Q: The target is a CsbD family protein from Nitrospirota: MNKEQFKGNWNQFKGEVKKKWGKFTDDELTQIEGDYDKFKGRAQELYGDQKEEVNKWTEDWQAKNQPVR
The starting binder is an antibody Fv: VH: QVQLVQSGAEVKKPGASVKVSCKASGYTFTSRAIHWVRQAPGQRLEWMGDISPKYGLTGYNQKFKGRVTITRDTSASTAYMELSSLRSEDTAVYYCARLRTDKFDSWGQGTLVTVSS VL: DIVMTQSPLSLPVTPGEPASISCRSRQSLLDILGYNGLAWYLQKPGQSPQLLIYKASNRASGVPDRFSGSGSGTDFTLKISRVEAEDVGVYYCFQLFQTPFTFGGGTKLEIK

Structure prediction before any mutation:
Amino acid sequence: MNKEQFKGNWNQFKGEVKKKWGKFTDDELTQIEGDYDKFKGRAQELYGDQKEEVNKWTEDWQAKNQPVR
Amino acid sequence: QVQLVQSGAEVKKPGASVKVSCKASGYTFTSRAIHWVRQAPGQRLEWMGDISPKYGLTGYNQKFKGRVTITRDTSASTAYMELSSLRSEDTAVYYCARLRTDKFDSWGQGTLVTVSS
Amino acid sequence: DIVMTQSPLSLPVTPGEPASISCRSRQSLLDILGYNGLAWYLQKPGQSPQLLIYKASNRASGVPDRFSGSGSGTDFTLKISRVEAEDVGVYYCFQLFQTPFTFGGGTKLEIK
Repeated sequence: MNKEQFKGNWNQFKGEVKKKWGKFTDDELTQIEGDYDKFKGRAQELYGDQKEEVNKWTEDWQAKNQPVR
Repeated sequence: QVQLVQSGAEVKKPGASVKVSCKASGYTFTSRAIHWVRQAPGQRLEWMGDISPKYGLTGYNQKFKGRVTITRDTSASTAYMELSSLRSEDTAVYYCARLRTDKFDSWGQGTLVTVSS
Repeated sequence: DIVMTQSPLSLPVTPGEPASISCRSRQSLLDILGYNGLAWYLQKPGQSPQLLIYKASNRASGVPDRFSGSGSGTDFTLKISRVEAEDVGVYYCFQLFQTPFTFGGGTKLEIK
């Protein structure tokens, strides 16, 4: 997944993050602003050993919400 | 041998600000979030907010919105919590704690902040 | 905010007898990974909180096996099979399922 695609979907995606991953605050989701490295790093800080589940969920969501022609 | 060492007790007047420090050692400071929790005398613990030390990302409990600022200095392995516009009900012991997965596994010793006229 | 309610507020116990502390949340603490974001802490007089149980039922390192946690969703229980004098203090449940993270009101365990 590339950083431009992640950033382009961020507003839709951050709404889903808060629903599924309640340890994220609205404050920090706003501060992340679609920066994939910050999102992954924060996921690691909040979820630790389970960050791979956050990453898998993220990639699945992004794949489903990619533009299709 | 993870340690979180906080700054000493403070006495403040209403309307002032306080800044409490939390120096971390025994682990890579940027690998885990630092959280702030307080406890007023005879009351339950209250979560105030946290910081991502690597990225400076912060989250706050809305109860303290506008009065709390959490910062860090990565070169000093230190987090800070500043609470402004102090009131007598802000008298409490303030703790920093490290979040690891689903637990706060390390706590600072606590910093008593007393707000009195 | 997820309200956490503990009972009883005060728990006098004869040494060697069991103790049981209830914690209820107004919302399920079961996350999408199947874990309950619930911990139990003991705060002894004049000390920082000490972790006893995380993920509802996992004992933290160094915690005696007379402490056990159970429950899921909204109802959780901390049990002490045989209370010892060193167990005196205030017990808190704590949800770290959803921010703001919140504590229960505490249960003061006393020797009678």
Where does it sit?

A: On the helices and loops between target K18 and E53. Numbering is sequential along each chain; binder residues are marked VH or VL, and unmarked residues are the target's. All structures and outcomes here are computed predictions about the interface, not measurements.

Q: VH G56 grazes Q31, and VH G59 grazes T25 and D27. Does VH G56R/G59Y improve or spoil predicted binding?

A: It spoils it, and no reliable pose emerges. Bulky replacements may crowd the interface, though neither can be blamed individually.

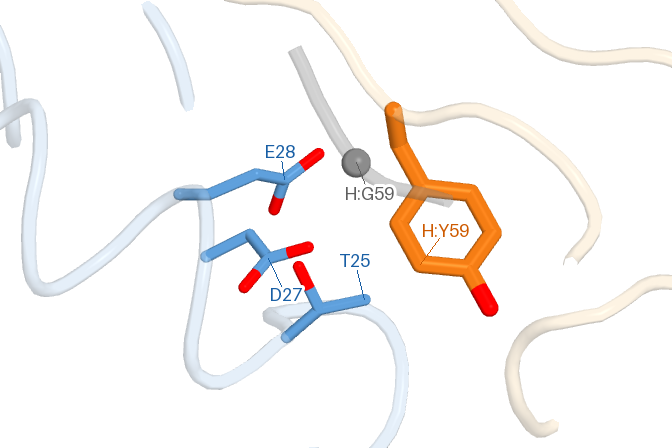
VH G59Y beside T25, D27 and E28, with the old residue gray, the new orange and target residues blue. Dashes in these pictures mark polar contacts in a single prediction; only those that persist from model to model count as bonds in the text.

Q: VL I32 rests against K20 and W21, while VL F97 brushes G22 and K23. Would VL I32P/F97V leave binding unaffected?

A: No, predicted binding rises, and this becomes the running best. Both new residues keep the old contacts, while VH T101 gains Y47 and VH L99 loses L46. Proline may stiffen CDR-L1, but either change could be responsible.

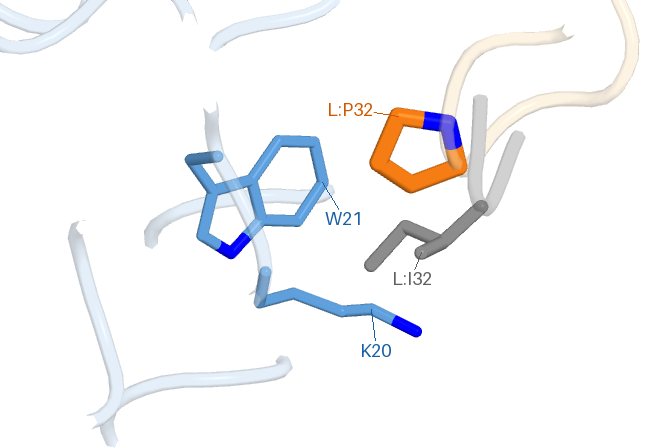
VL I32P beside K20 and W21.

Q: VH G56 lightly touches Q31. What is the predicted effect of VH G56A?

A: Neutral, so glycine stays. Alanine touches Q31 just as lightly, and VH Y55 loses G41. The methyl group apparently finds little to grip.

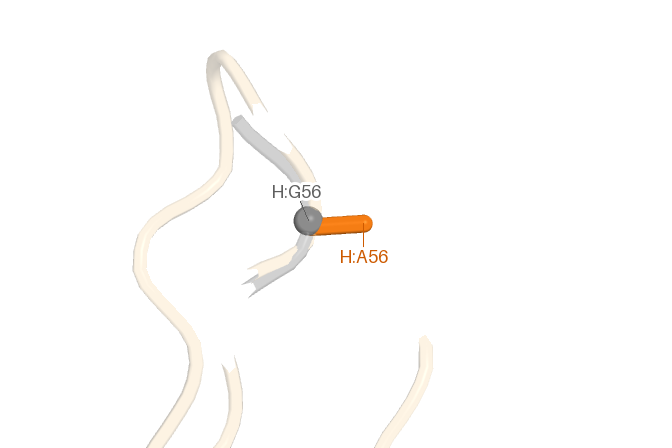
VH G56A, with no target residue close enough to draw.

Q: VH L57 lies against Q31, I32 and R42. VL T99 hydrogen-bonds to K18 and the G22 and F24 backbones. Does VH L57K with VL T99D help, hurt or do neither?

A: It hurts predicted binding badly, leaving no dependable pose. Lysine might repel R42, and aspartate cannot donate hydrogen bonds as threonine does.

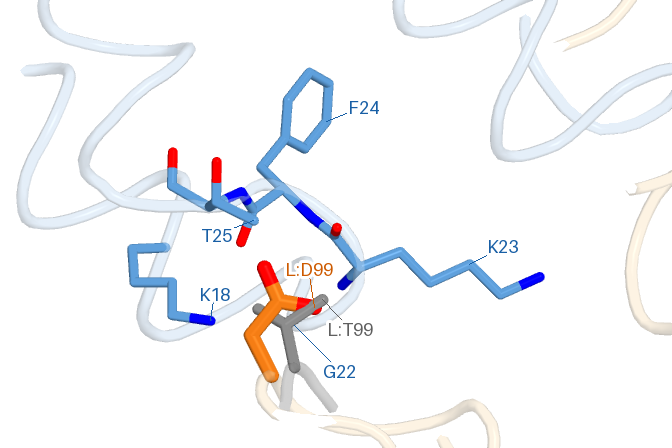
VL T99D laid onto the earlier pose, beside K18 and G22 through T25.

Q: VL P32 meets K20 and W21, and VL T99 holds those hydrogen bonds. Is VL P32I/T99V expected to improve or spoil binding?

A: To spoil it. Isoleucine keeps proline's contacts. Valine retains the backbone bond to G22 and packing against K23 and T25, but loses the other bonds. The missing hydroxyl is a plausible cause, though removing proline may contribute.

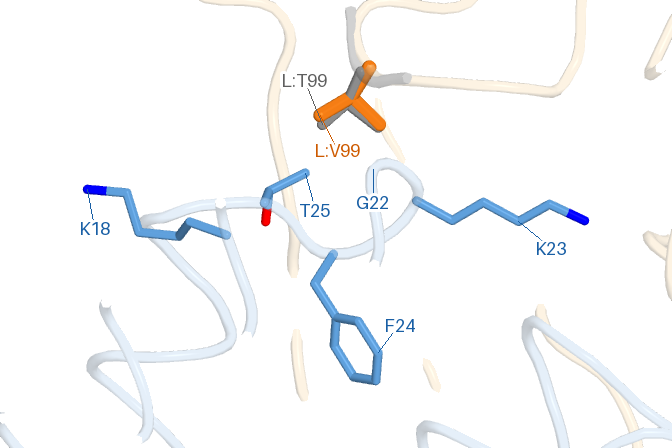
VL T99V beside K18 and G22 through T25.

Q: VH S31 skims E45, and VH G56 skims Q31. Would VH S31R/G56S leave predicted binding unchanged?

A: Essentially, yes, and neither is kept. Both contacts stay marginal, with no salt bridge from arginine to E45.

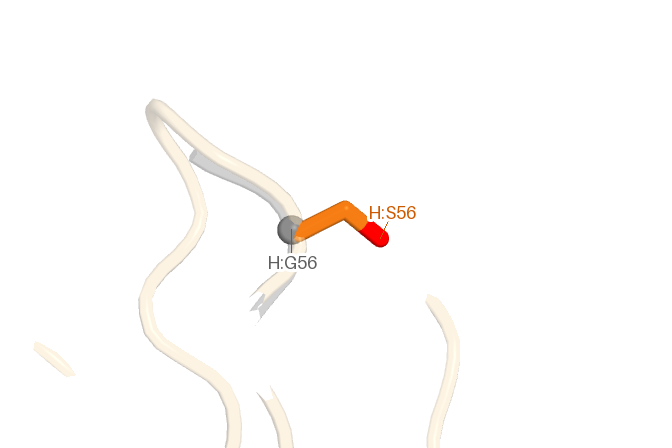
VH G56S, with no target residue close enough to draw.

Q: VH A33 just reaches R42. What is the computed effect of VH A33S?

A: Positive, so it joins the running best. Serine lightly touches R42 and E45, and VH L99 regains L46. A small polar group may suit these charged neighbors, although no new hydrogen bond appears.

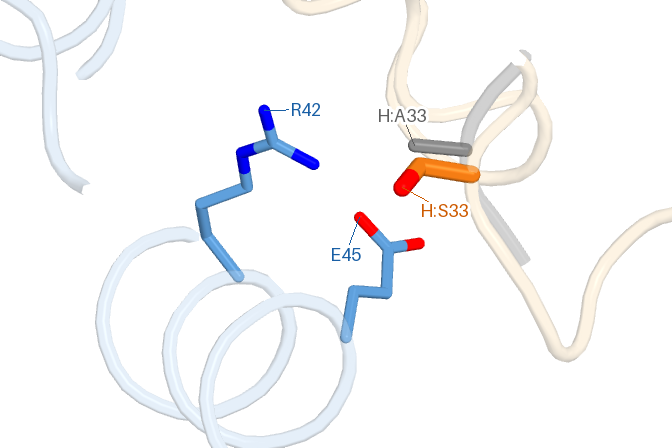
VH A33S beside R42 and E45.

Q: VL L96 brushes K23. How does VL L96P rate?

A: Neutral in the prediction, so leucine stays. A backbone hydrogen bond to K23 appears, as do bonds from VH S33 to R42 and VL T99 to K18. VH L99 loses L46, perhaps offsetting them.

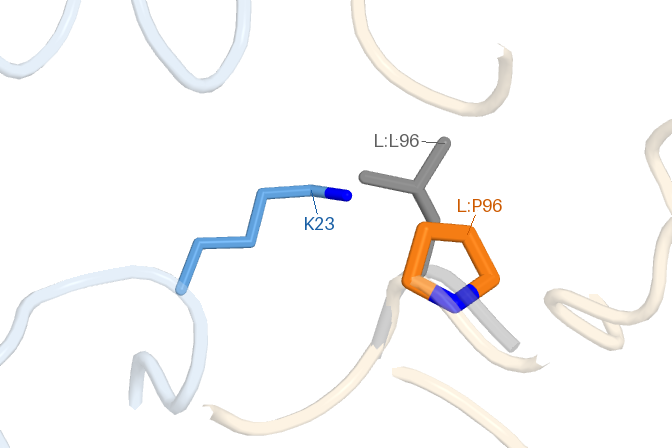
VL L96P beside K23.

Q: VH G59 grazes T25 and D27, and VH D102 forms a salt bridge with K23. Does VH G59S/D102Y improve or spoil modelled binding?

A: It spoils it. Serine hydrogen-bonds to T25 and E28, and VH T101 to the Y47 backbone, but tyrosine hardly reaches K23. Losing the charge pair probably outweighs those gains.

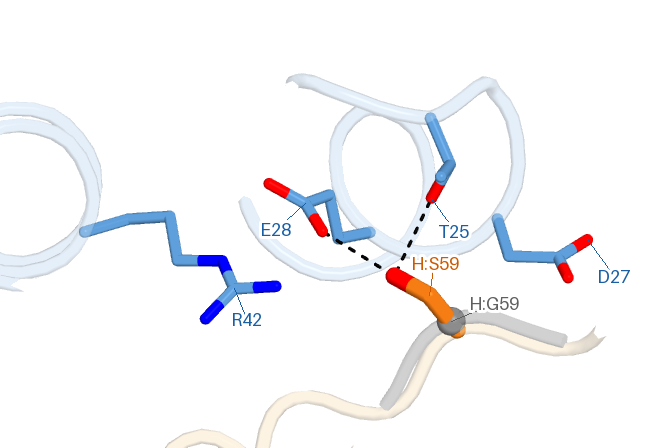
VH G59S beside T25, D27, E28 and R42.

Q: VH D50 pairs with R42 but sits near the like-charged E28. Would VH D50Y leave binding unaffected?

A: Yes, predicted binding is about the same, and aspartate stays. Tyrosine packs against and hydrogen-bonds to T25, E28 and R42. That, with relief from repulsion, may just repay the lost salt bridge.

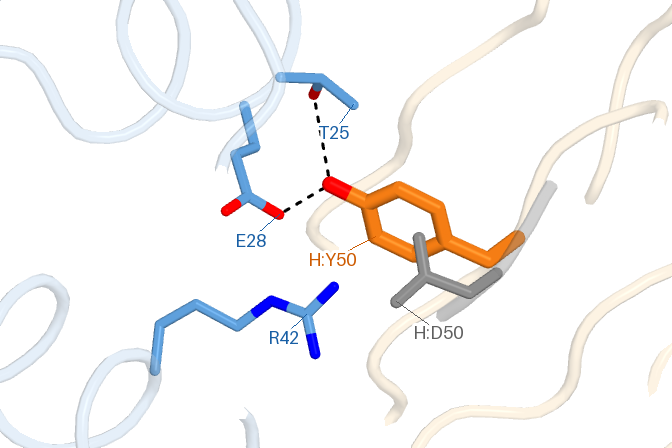
VH D50Y beside T25, E28 and R42.

Q: VH S52 leans on R42 and hydrogen-bonds to E45, while VH D102 pairs with K23. What is the predicted effect of VH S52T/D102S?

A: Negative. Threonine bonds to both R42 and E45, but serine only grazes K23, and VH Y55, L57 and L99 lose some packing. The missing salt bridge is again a suspect, though its effect is not isolated.

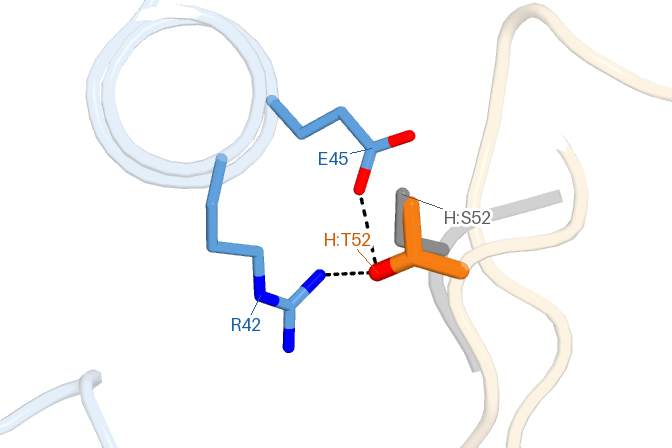
VH S52T beside R42 and E45.

Q: VH R32 has no lasting target contact, and VH G56 skims Q31. Does VH R32Y/G56D help, hurt or do neither?

A: It helps predicted binding, and both changes carry forward. Tyrosine makes no steady contact either, and aspartate still only skims Q31. VL T99 gains a backbone bond with K18, while VH L99 loses L46. These contacts don't readily explain the gain.

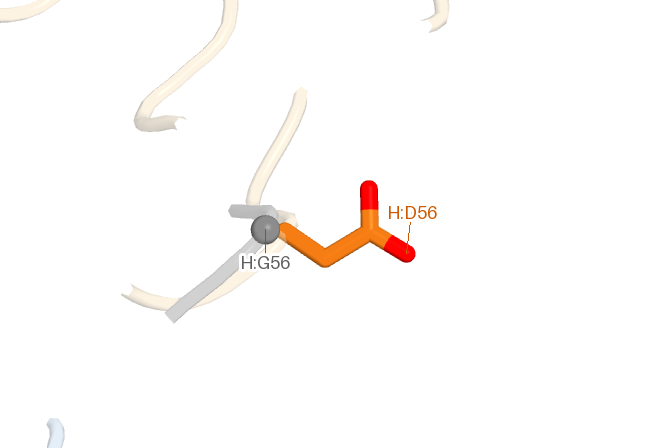
VH G56D, with no target residue close enough to draw.

Q: VH L57 contacts Q31, I32 and R42, and VL L33 contacts W21, Q50 and E53. Does VH L57V with VL L33A improve or spoil predicted binding?

A: Seemingly neither, so both leucines stay. Valine trades I32 for E28, and alanine keeps only Q50. VH L99 regains L46, and VL Y35 bonds to K23 in place of VH T101, so rearrangement may compensate.

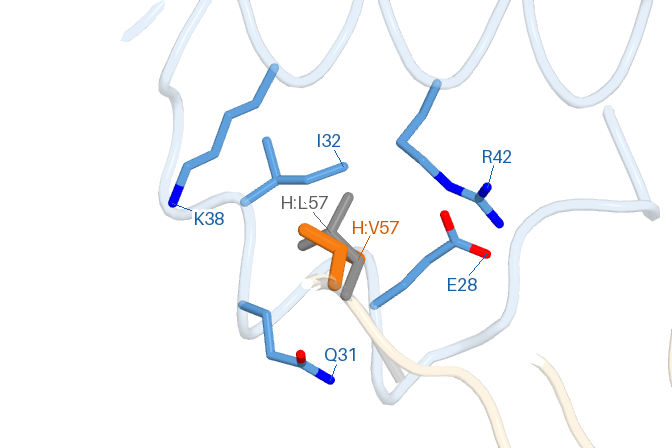
VH L57V beside E28, Q31, I32, K38 and R42.

Q: VH S52 touches R42 and bonds to E45, while VH G59 brushes T25 and D27. Would VH S52E/G59N leave binding unaffected?

A: No, predicted binding drops sharply, and the mutant cannot be placed with confidence. Glutamate may repel E45, and asparagine may fit poorly where glycine sits.

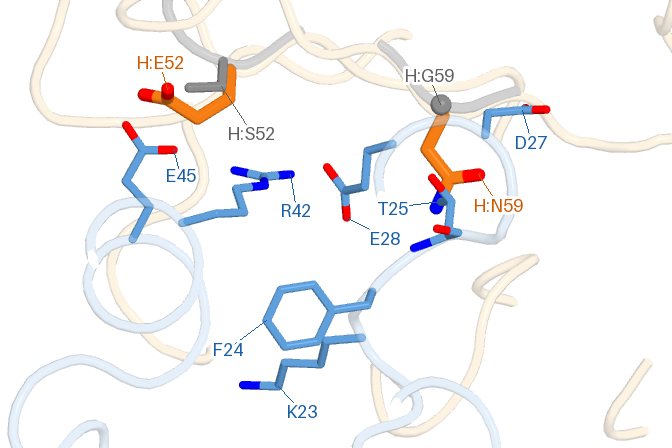
VH S52E/G59N laid onto the earlier pose, near T25, D27, E28, R42 and E45.

Q: VH D50 pairs with R42, and VH Y55 covers K38, G41 and E45. What is the computed effect of VH D50Y/Y55E?

A: Strongly negative. The new tyrosine again engages T25, E28 and R42, but glutamate keeps only K38, and VH D102 loses its bridge to K23. Since VH D50Y alone is neutral in an earlier design, VH Y55E is the likelier cause, replacing a broad ring with negative charge near E45.

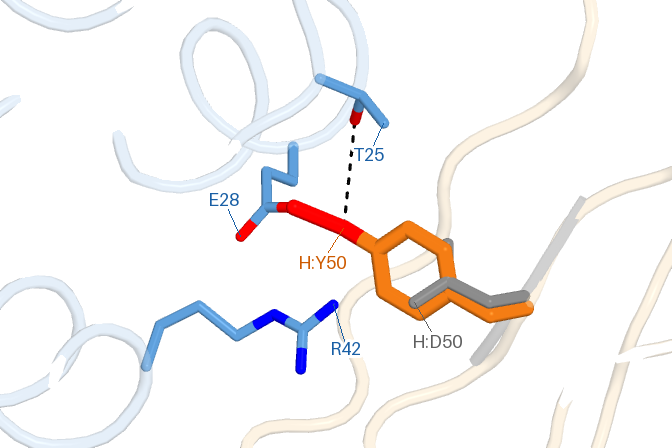
VH D50Y beside T25, E28 and R42.

Q: VL L33 rests on W21, Q50 and E53, and VL Y35 grazes Q50. How does VL L33I/Y35G rate?

A: Neutral in the prediction, and it is not kept. Isoleucine loses W21 and glycine makes no steady contact, suggesting that the lost contacts contribute little.

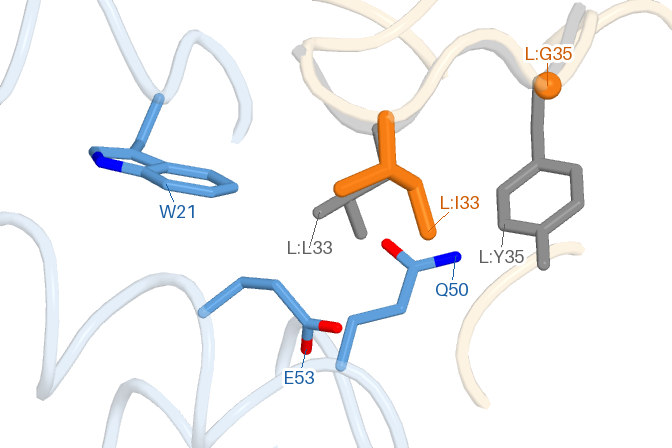
VL L33I/Y35G beside W21, Q50 and E53.

Q: VL T99 bonds to K18, G22 and F24 and lies against K23 and T25. Does VL T99I improve or spoil predicted binding?

A: It spoils it. Isoleucine keeps the packing and the backbone bond to G22 but, like valine, loses the other bonds. As the only change, it points to threonine's hydroxyl as the useful feature.

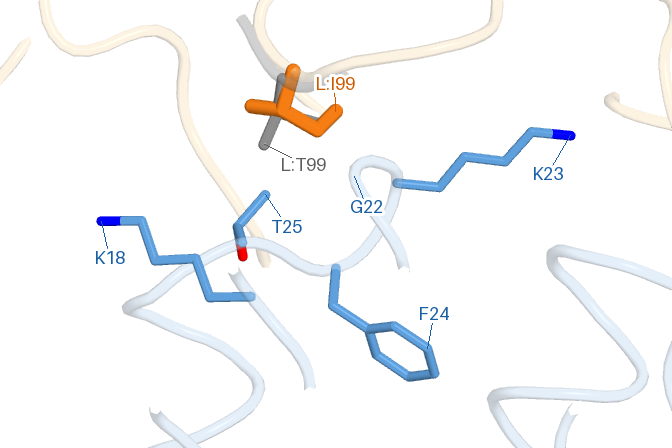
VL T99I beside K18 and G22 through T25.

Q: Which design is best overall?

A: The one carrying VH R32Y/A33S/G56D and VL I32P/F97V: VH: QVQLVQSGAEVKKPGASVKVSCKASGYTFTSYSIHWVRQAPGQRLEWMGDISPKYDLTGYNQKFKGRVTITRDTSASTAYMELSSLRSEDTAVYYCARLRTDKFDSWGQGTLVTVSS VL: DIVMTQSPLSLPVTPGEPASISCRSRQSLLDPLGYNGLAWYLQKPGQSPQLLIYKASNRASGVPDRFSGSGSGTDFTLKISRVEAEDVGVYYCFQLVQTPFTFGGGTKLEIK
Its predicted binding is far better than the start's, with moderate confidence in the interface.

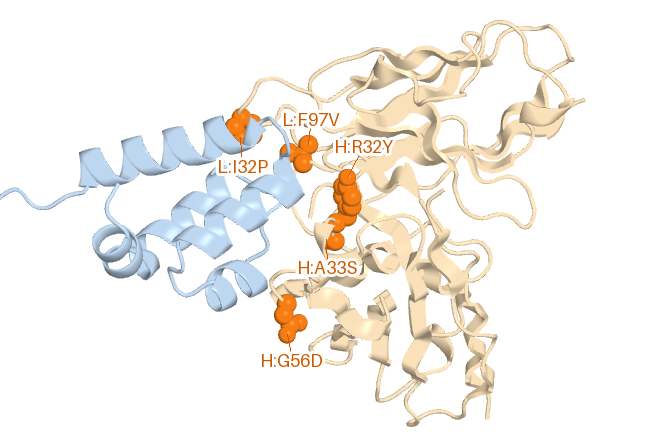
The final complex, target pale blue and binder pale orange, with changed side chains as orange spheres.

Q: What does this target want from a binder?

A: The predictions favor threonine at VL 99, bonding to K18 and the target's loop backbone. Paired changes also suggest an acid at VH 102 for K23 and an aromatic ring at VH 55 over K38, G41 and E45. Serine is favored at VH 33, near R42 and E45, while VL I32P/F97V and VH R32Y/G56D earn credit only as pairs. VH 50 and VL 33 and 35 tolerate some variety.

The predictions argue against purely hydrophobic replacements for VL T99. Less certainly, they also disfavor enlarging VH G59, putting lysine at VH 57, or placing acids near E45 at VH 52 or 55.